# Mutations in a minibinder against a Vibrio Knr4/Smi1-like protein

The target is a Knr4/Smi1-like domain-containing protein from Vibrio.

Target sequence: MPINSTLDKINELMQSHEQRGGFQENNSIDWFQELPSNDLLKQYFTTYGPTVGTCLEIGSSVLYFITFSNLAEAQIGYRTLANGQPCNGWDQGCVVIALFDDEPIMVNTTSEQAAVWTSYESGNPKLIADNLEGFFQSIHTVIDIQYKKYNFEVLNEDTLEYKEEYLADINQKLRELLPEDQLCAFMDFFFG

Starting minibinder sequence: MKVKIDIDKDDTKLNITISRDEEDPEKLVIYVEGEYNGKGGRIIDISLDTNEDIARTIKKAVEENGLSHKIYRLIMRMVKRVLNGEKEKKIVV

Here is the predicted structure of the unmutated complex.
Amino acid sequence: MPINSTLDKINELMQSHEQRGGFQENNSIDWFQELPSNDLLKQYFTTYGPTVGTCLEIGSSVLYFITFSNLAEAQIGYRTLANGQPCNGWDQGCVVIALFDDEPIMVNTTSEQAAVWTSYESGNPKLIADNLEGFFQSIHTVIDIQYKKYNFEVLNEDTLEYKEEYLADINQKLRELLPEDQLCAFMDFFFG
Amino acid sequence: MKVKIDIDKDDTKLNITISRDEEDPEKLVIYVEGEYNGKGGRIIDISLDTNEDIARTIKKAVEENGLSHKIYRLIMRMVKRVLNGEKEKKIVV
Repeated sequence: MPINSTLDKINELMQSHEQRGGFQENNSIDWFQELPSNDLLKQYFTTYGPTVGTCLEIGSSVLYFITFSNLAEAQIGYRTLANGQPCNGWDQGCVVIALFDDEPIMVNTTSEQAAVWTSYESGNPKLIADNLEGFFQSIHTVIDIQYKKYNFEVLNEDTLEYKEEYLADINQKLRELLPEDQLCAFMDFFFG
Repeated sequence: MKVKIDIDKDDTKLNITISRDEEDPEKLVIYVEGEYNGKGGRIIDISLDTNEDIARTIKKAVEENGLSHKIYRLIMRMVKRVLNGEKEKKIVV
């Protein structure tokens, strides 16, 4: 399974650069009845799901991955209200799997490929990867550059804006993985 | 530690200041003033406990005052600088 190879590379970077947690096999999972399901999403959580506290520094912020055990609860405030009712305007087929500065990254479970979306402005979701493998390949590309070439030093210290060369390096490599509209949405979400 | 960023471009003139409270270092003070889309003066002036949900509080304040997602992300970078100033010193071996 291609996602396993990508997550292995991510695990190696995490270990060598002091990032918390990792991705590893879980024994078995009983999917939550209240959540929509998708075969690739289930497989992700079964074979290479995040452990407690798994997070990655991306740019000057932290991407937090939701463990399977917390998955249903983590939908509160995004997919559902605290009382369990659906949030108005949220595509109920979309399940949040990670957070970046409290903004959701979600899988569209009605997509056979488990397409990855985010929503960060006025409930206007944007597609950032056609599938989970593409998403994790993009994440690996970013952290490989950030951790190795830039040693986490990605901001101009006077303005707190991202260094132009860092953004250019990321953009150049992601063009090999993502079509233009997904590349733009990805860059805007993580580095906007 | 105190971080100040001044923005002056297009129709945006903002002065953003983020610091720990002088009397209570577990509180974070966020102050935004200037002119943005015809709205002027003091735009954000909040004090929050660092053990609270900083991101949600700041995002709510930014959205309620009509500031952009880019301003939210900049404020979050400034907050992280104030809270993690020691991190940069500690990476020197």

All structures and binding outcomes here are computed predictions, not laboratory measurements.

## 1. R77Y

The first candidate replaces Arg77 in the binder's second helix. This arginine rests against target Ser60, Leu155 and Tyr162, hydrogen-bonds to the Leu160 backbone and forms a salt bridge with Glu161. With R77Y, the design is a far poorer predicted binder, and the starting sequence remains the working design. The candidate cannot be placed reliably on the target, probably because a neutral ring cannot reproduce arginine's combination of charge pairing and backbone bonding.

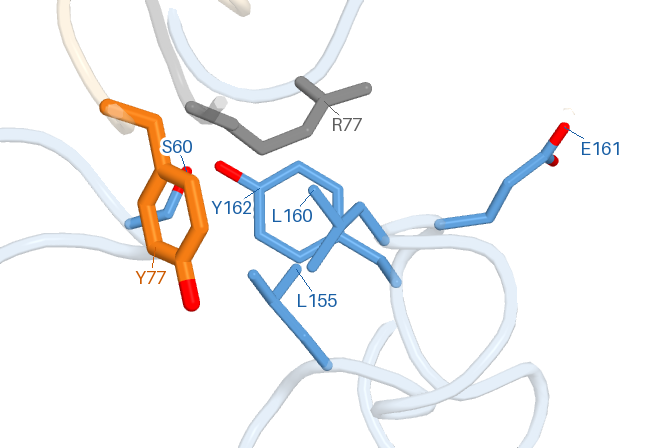
R77Y, with the old side chain in gray, the new one in orange, and target Ser60, Leu155, Leu160, Glu161 and Tyr162 in blue. The close-ups each come from a single predicted structure, whose polar contacts are dashed; the text goes by what most predictions agree on, which may be fewer bonds.

## 2. M76R

Binder Met76, also in helix 2, only grazes target Asp101. M76R gives a much poorer predicted binder and is dropped. No dependable binding arrangement emerges, so there are no new contacts to explain the loss. Although arginine would complement the aspartate's charge, its bulky end may not fit here.

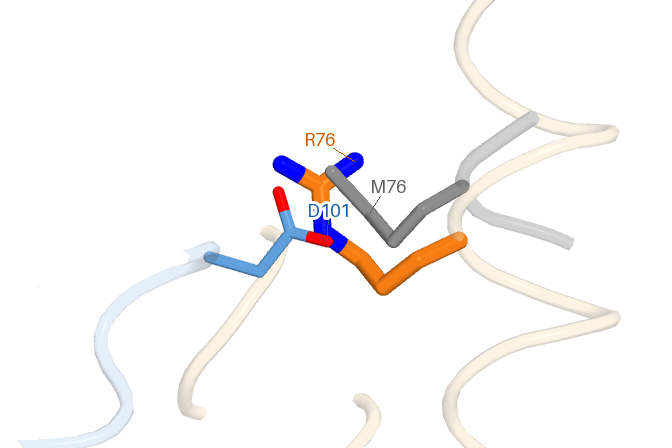
M76R beside target Asp101.

## 3. Y72F

Y72F removes the hydroxyl from binder Tyr72, a helix 2 residue that lies against target Asp101 and Glu103 and hydrogen-bonds to the Asp101 backbone. The candidate is a far better predicted binder and becomes the working design. Phe72 loses the hydrogen bond but still touches both residues, and binder Ala55 now reaches target Asp101. The ring appears to be the useful part, while the hydroxyl may cost more to bury than its bond repays.

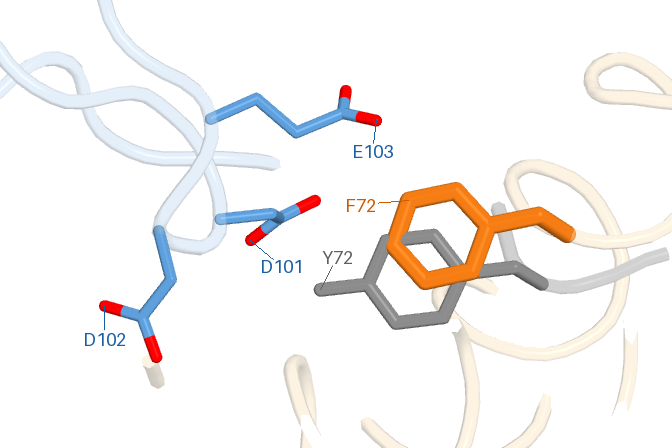
Y72F with target Asp101, Asp102 and Glu103.

## 4. K70M

Lys70 in binder helix 2 touches Gly192, the last residue of the target chain. Changing it to methionine makes a poorer predicted binder, so lysine stays. Met70 keeps that contact, but the salt bridge from binder Arg77 to target Glu161 disappears. Positive charge at position 70 may help near this acidic surface even without a direct partner.

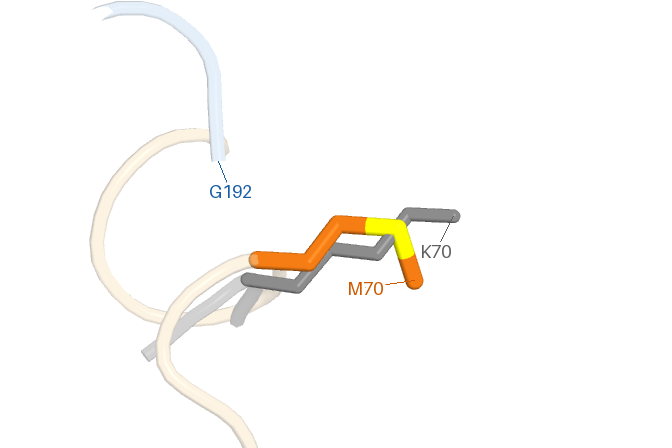
K70M next to target Gly192.

## 5. E52K and R73K

Binder Glu52, in helix 1, has no consistent target contact. Arg73, in helix 2, forms salt bridges with target Asp101 and Glu103, hydrogen-bonds to the Phe189 backbone and touches Phe100 and Gly192. Together the mutations yield a better predicted binder, and both are carried forward.

Lys73 preserves these interactions except the one with Phe100, Lys52 finds no regular partner, and binder Lys80 gains contact with target Ser60. Reversing the charge at position 52 may suit the acidic target from a distance, but neither mutation's share can be separated.

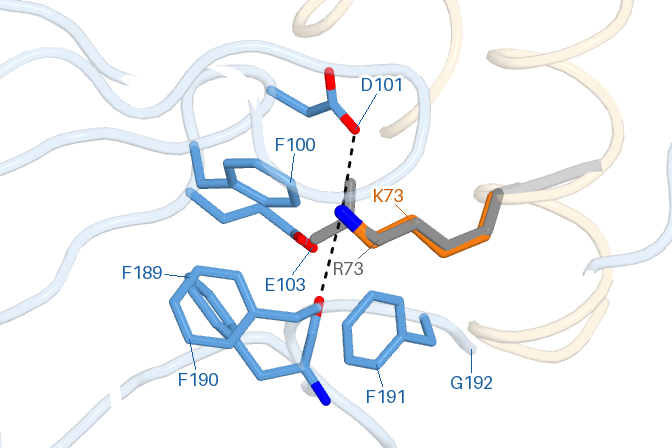
R73K among target Phe100, Asp101, Glu103, Phe189 and Gly192.

## 6. R56K and H69Y

In binder helix 1, Arg56 hydrogen-bonds to target Tyr78 and touches Asp102. His69, in helix 2, hydrogen-bonds to target Glu103 and the Asp188 backbone while resting against Tyr120 and Phe189. This candidate is a far poorer predicted binder and is set aside.

Lys56 touches the same residues without the hydrogen bond. Tyr69 stays against Tyr120 and bonds to the Phe189 backbone but leaves Glu103. Binder Phe72 also loses its contacts, and Lys73 its bridge to target Glu103. The larger ring may disturb this cluster, though R56K could contribute.

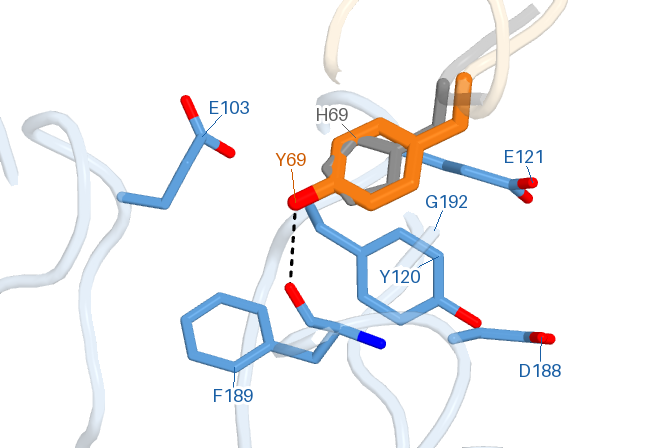
H69Y with target Glu103, Tyr120, Asp188 and Phe189.

## 7. H69Y and K80R

H69Y again replaces the histidine bonded to target Glu103, now alongside a mutation of binder Lys80, which meets target Ser60 and Ser61 from helix 2. The result is a much poorer predicted binder, and neither mutation is kept. Arg80 hydrogen-bonds to both serines and pairs with target Asp101, yet binder Tyr69, Phe72 and Lys73 all lose their links to target Glu103. The recurring damage points toward H69Y, although it is not tested alone.

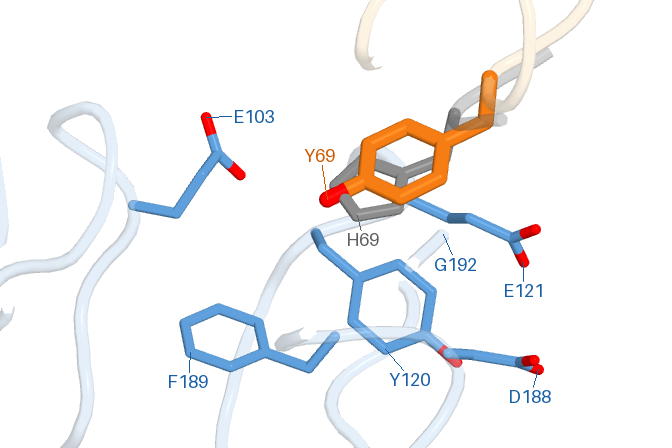
H69Y in this candidate, near target Glu103, Tyr120, Glu121 and Phe189.

## 8. M76N and R81H

Both mutations fall in binder helix 2, where Met76 now sits against target Asp101, and Arg81 forms a salt bridge with target Glu157 and touches Leu160. The pair makes a far poorer predicted binder and is discarded. Its position on the target is uncertain. Histidine, shorter and mostly neutral, would probably lose the Glu157 bridge, but an effect of the asparagine cannot be excluded.

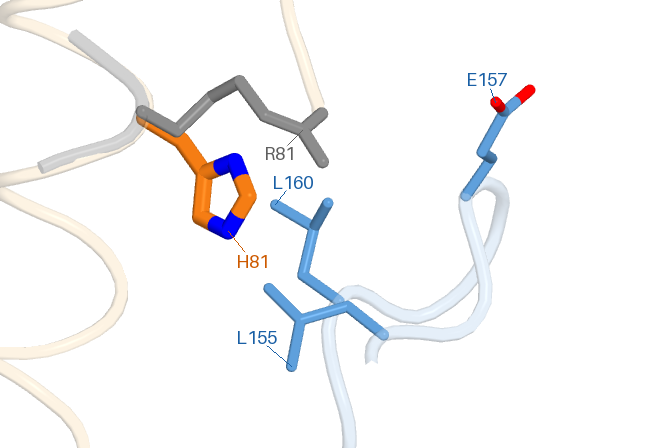
R81H with target Leu155, Glu157 and Leu160.

## 9. A55S, R56K, E63K and H69I

In binder helix 1, Ala55 touches target Asp101 and Asp102, while Arg56 and Glu63 hydrogen-bond to target Tyr78 and Ser122, respectively. Binder His69 bonds to target Glu103 and the Asp188 backbone. Mutating all four produces a much poorer predicted binder, leaving the working design unchanged.

The binder shifts: Ser55 has no lasting contact, Lys56 only brushes target Asp102, and Lys63 and Ile69 meet target Glu121 and Tyr120, respectively. Binder Phe72 also disengages. A looser fit along target Asp101 to Glu103 is a plausible cause, with no single mutation identifiable as responsible.

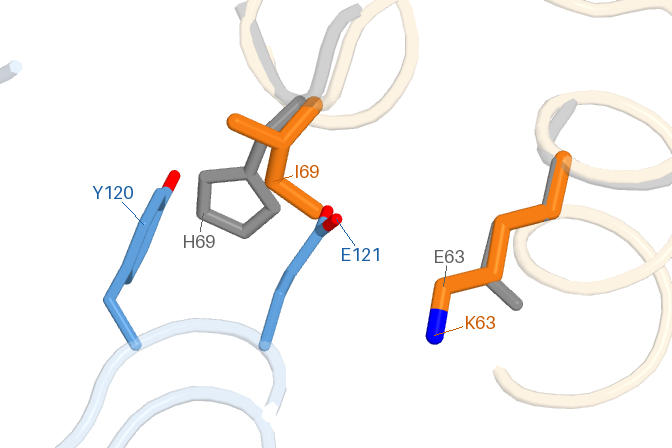
H69I and E63K near target Tyr120 and Glu121, with the old binder superimposed on the new placement.

## 10. F72Y

F72Y restores the hydroxyl to the binder ring that lies against target Asp101 and Glu103. The reversal is a far poorer predicted binder, so phenylalanine remains. Tyr72 regains its bond to the Asp101 backbone but loses its ring contacts, and binder Ala55, Lys59 and His69 lose packing nearby. As in candidate 3, close fit seems to matter more than this hydrogen bond.

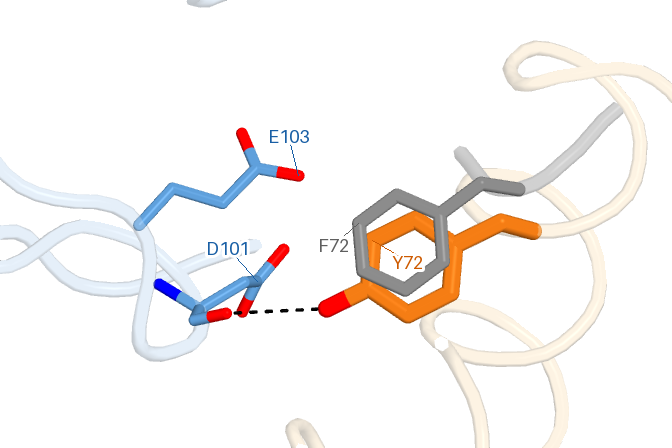
F72Y beside target Asp101 and Glu103.

## 11. T17I

Thr17, in the binder's second strand, makes no sustained contact with the target. T17I is about as good a predicted binder as the working design and is not adopted. Isoleucine does not engage the target either, which likely explains the lack of effect.

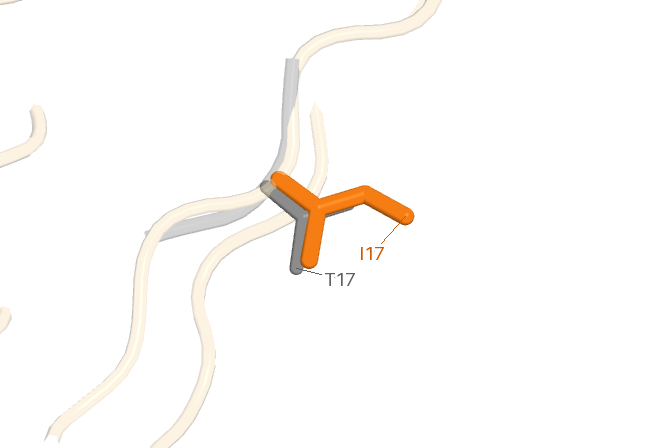
T17I, with no target residue near enough to show.

## 12. R20N, E33K, I43S and K80Y

Binder Arg20 in strand 2, Glu33 in strand 3 and Ile43 in a loop all lack stable target contacts, whereas Lys80 touches target Ser60 and Ser61. A far better predicted binder results, and all four mutations enter the working design.

Tyr80 keeps the serine contacts, reaches target Val62 and hydrogen-bonds to Asp101. Binder Ser43 skims target Val62 and Tyr64, while Asn20 and Lys33 stay out of the interface. The binder also repositions, so that its Arg42 forms salt bridges with target Glu18 and Glu57 and its Ile44 meets target Arg20. The broad tyrosine ring and the newly engaged loop may both contribute, but the gain belongs to the set.

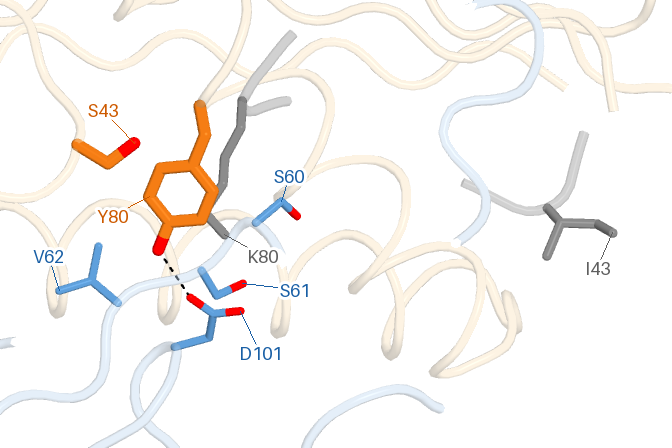
K80Y and I43S with target Ser60, Ser61, Val62 and Asp101.

## 13. R42K and D45A

In that binder loop, Arg42 pairs with target Glu18 and Glu57, and Asp45 with target Arg20. The double mutant is a much poorer predicted binder and is not retained. Neither new side chain holds a contact, the binder moves, and its Ile44 leaves target Arg20, Glu57 and Val62. The salt bridges probably anchor the loop, and in this combination lysine's charge is not enough to replace arginine.

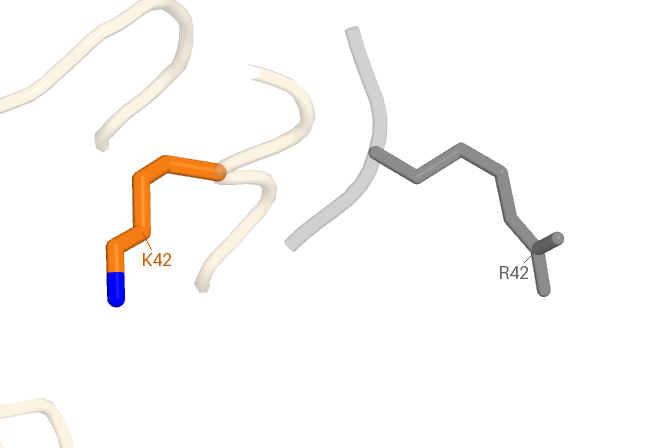
R42K, with the old binder overlaid on the new placement and no target residue close enough to draw.

## 14. K52M and M76N

Binder Lys52 now lies against target Tyr78 and Leu99, and Met76 against target Asp101. As a predicted binder, this candidate is roughly level with the working design, which is kept. Met52 and Asn76 preserve those contacts. Binder Lys73 regains its bridge to target Glu103, while Tyr80 loses its bond to target Asp101, so gains and losses may cancel. Tolerance of Asn76 hints that R81H harmed candidate 8, though the surrounding sequence differs.

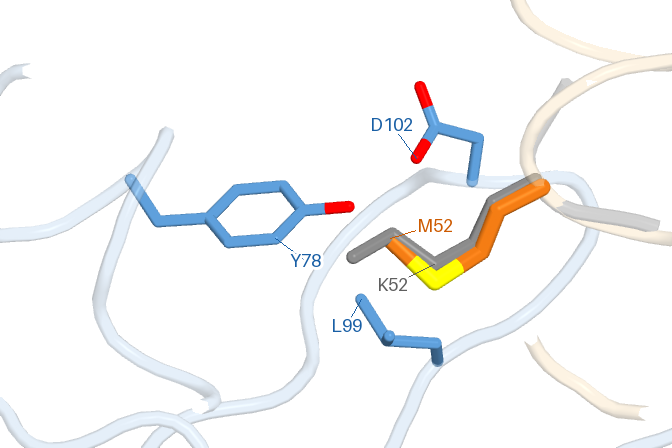
K52M with target Tyr78, Leu99 and Asp102.

## 15. I44K, D45I, K73R and Y80K

In the binder loop, Ile44 nestles among target Gln19, Arg20, Glu57 and Val62, and Asp45 pairs with target Arg20. In helix 2, Lys73 and Tyr80 both engage target Asp101. These mutations give a poorer predicted binder and are dropped.

Lys44 loses the isoleucine's contacts, and Ile45 scarcely reaches target Arg20. Arg73 pairs with target Glu103 instead, while Lys80 bonds to target Ser61 and pairs with Asp101. These polar contacts apparently do not make up for the weakened loop and missing ring.

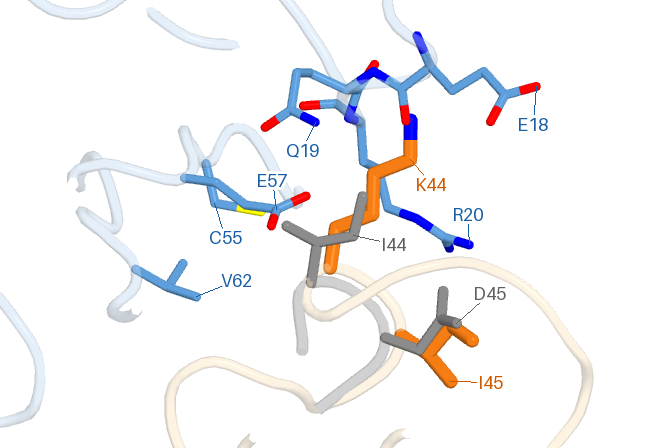
I44K and D45I near target Gln19, Arg20, Glu57 and Val62.

## 16. M76S

M76S shortens the binder methionine that rests on target Asp101. This mutation alone makes a far poorer predicted binder, so Met76 stays. No reliable complex is predicted. Since asparagine is tolerated alongside K52M and arginine fares badly, the position may need a neutral side chain that fills more space than serine.

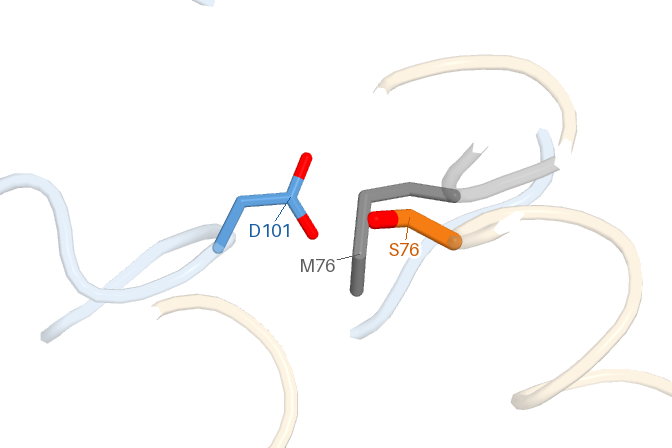
M76S beside target Asp101.

## 17. R42L, L48P, N51A and Y80K

Binder Arg42 bridges to target Glu18 and Glu57. In helix 1, Leu48 touches target Tyr64 and Leu99, and Asn51 also meets Tyr64. Binder Tyr80 covers target Ser60 to Val62 and bonds to Asp101. The candidate is a poorer predicted binder and is not taken forward.

Leu42 disengages, Pro48 and Ala51 touch only target Tyr64, and Lys80 makes just glancing contact with the serines. Lost charge pairing and reduced packing probably both matter, though their effects cannot be separated.

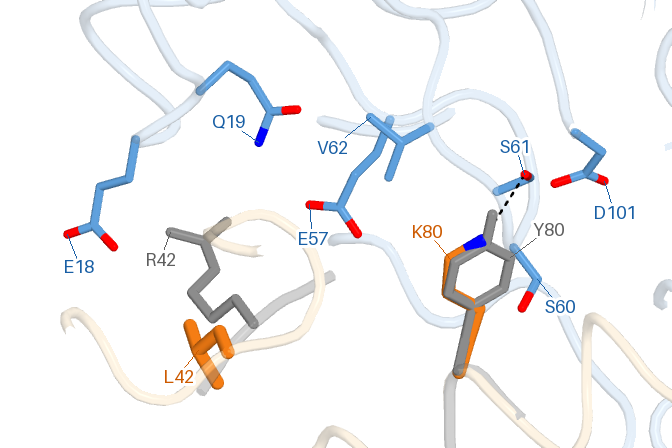
Y80K and R42L with target Glu18, Glu57, Ser60, Ser61, Val62 and Asp101.

## The final design and what the predictions favor

Candidate 12 is the best design overall and a far better predicted binder than the start. It carries R20N, E33K, I43S, E52K, Y72F, R73K and K80Y, and its interface is modelled with confidence.

Final sequence: MKVKIDIDKDDTKLNITISNDEEDPEKLVIYVKGEYNGKGGRSIDISLDTNKDIARTIKKAVEENGLSHKIFKLIMRMVYRVLNGEKEKKIVV

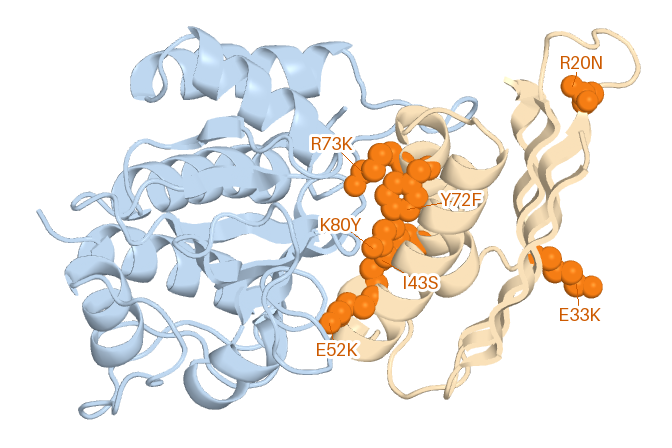
The final complex, with the target in pale blue, the binder in pale orange and side chains that differ from the start as orange spheres.

The predictions favor a binder that fits closely around the acidic target stretch Asp101 to Glu103. On the binder, that means phenylalanine at 72, a neutral side chain larger than serine at 76, and positive charge at 70. Binder Ala55, Arg56, Lys59, His69 and Lys73 complete this patch with packing, hydrogen bonds and salt bridges, though none is tested alone.

Toward target Glu157 to Tyr162, the predictions favor arginine at binder position 77 and probably at 81. Toward target Glu18 to Arg20 and Glu57 to Tyr64, combined mutations support an aromatic Tyr80 and a binder loop offering positive Arg42, hydrophobic Ile44 and negative Asp45.

The clearest binder substitutions to avoid are tyrosine at 72 or 77, arginine or serine at 76 and, less severely, methionine at 70. Every candidate that replaces His69 or strips salt bridges from the loop is also a poorer predicted binder, even when it gains polar contacts elsewhere.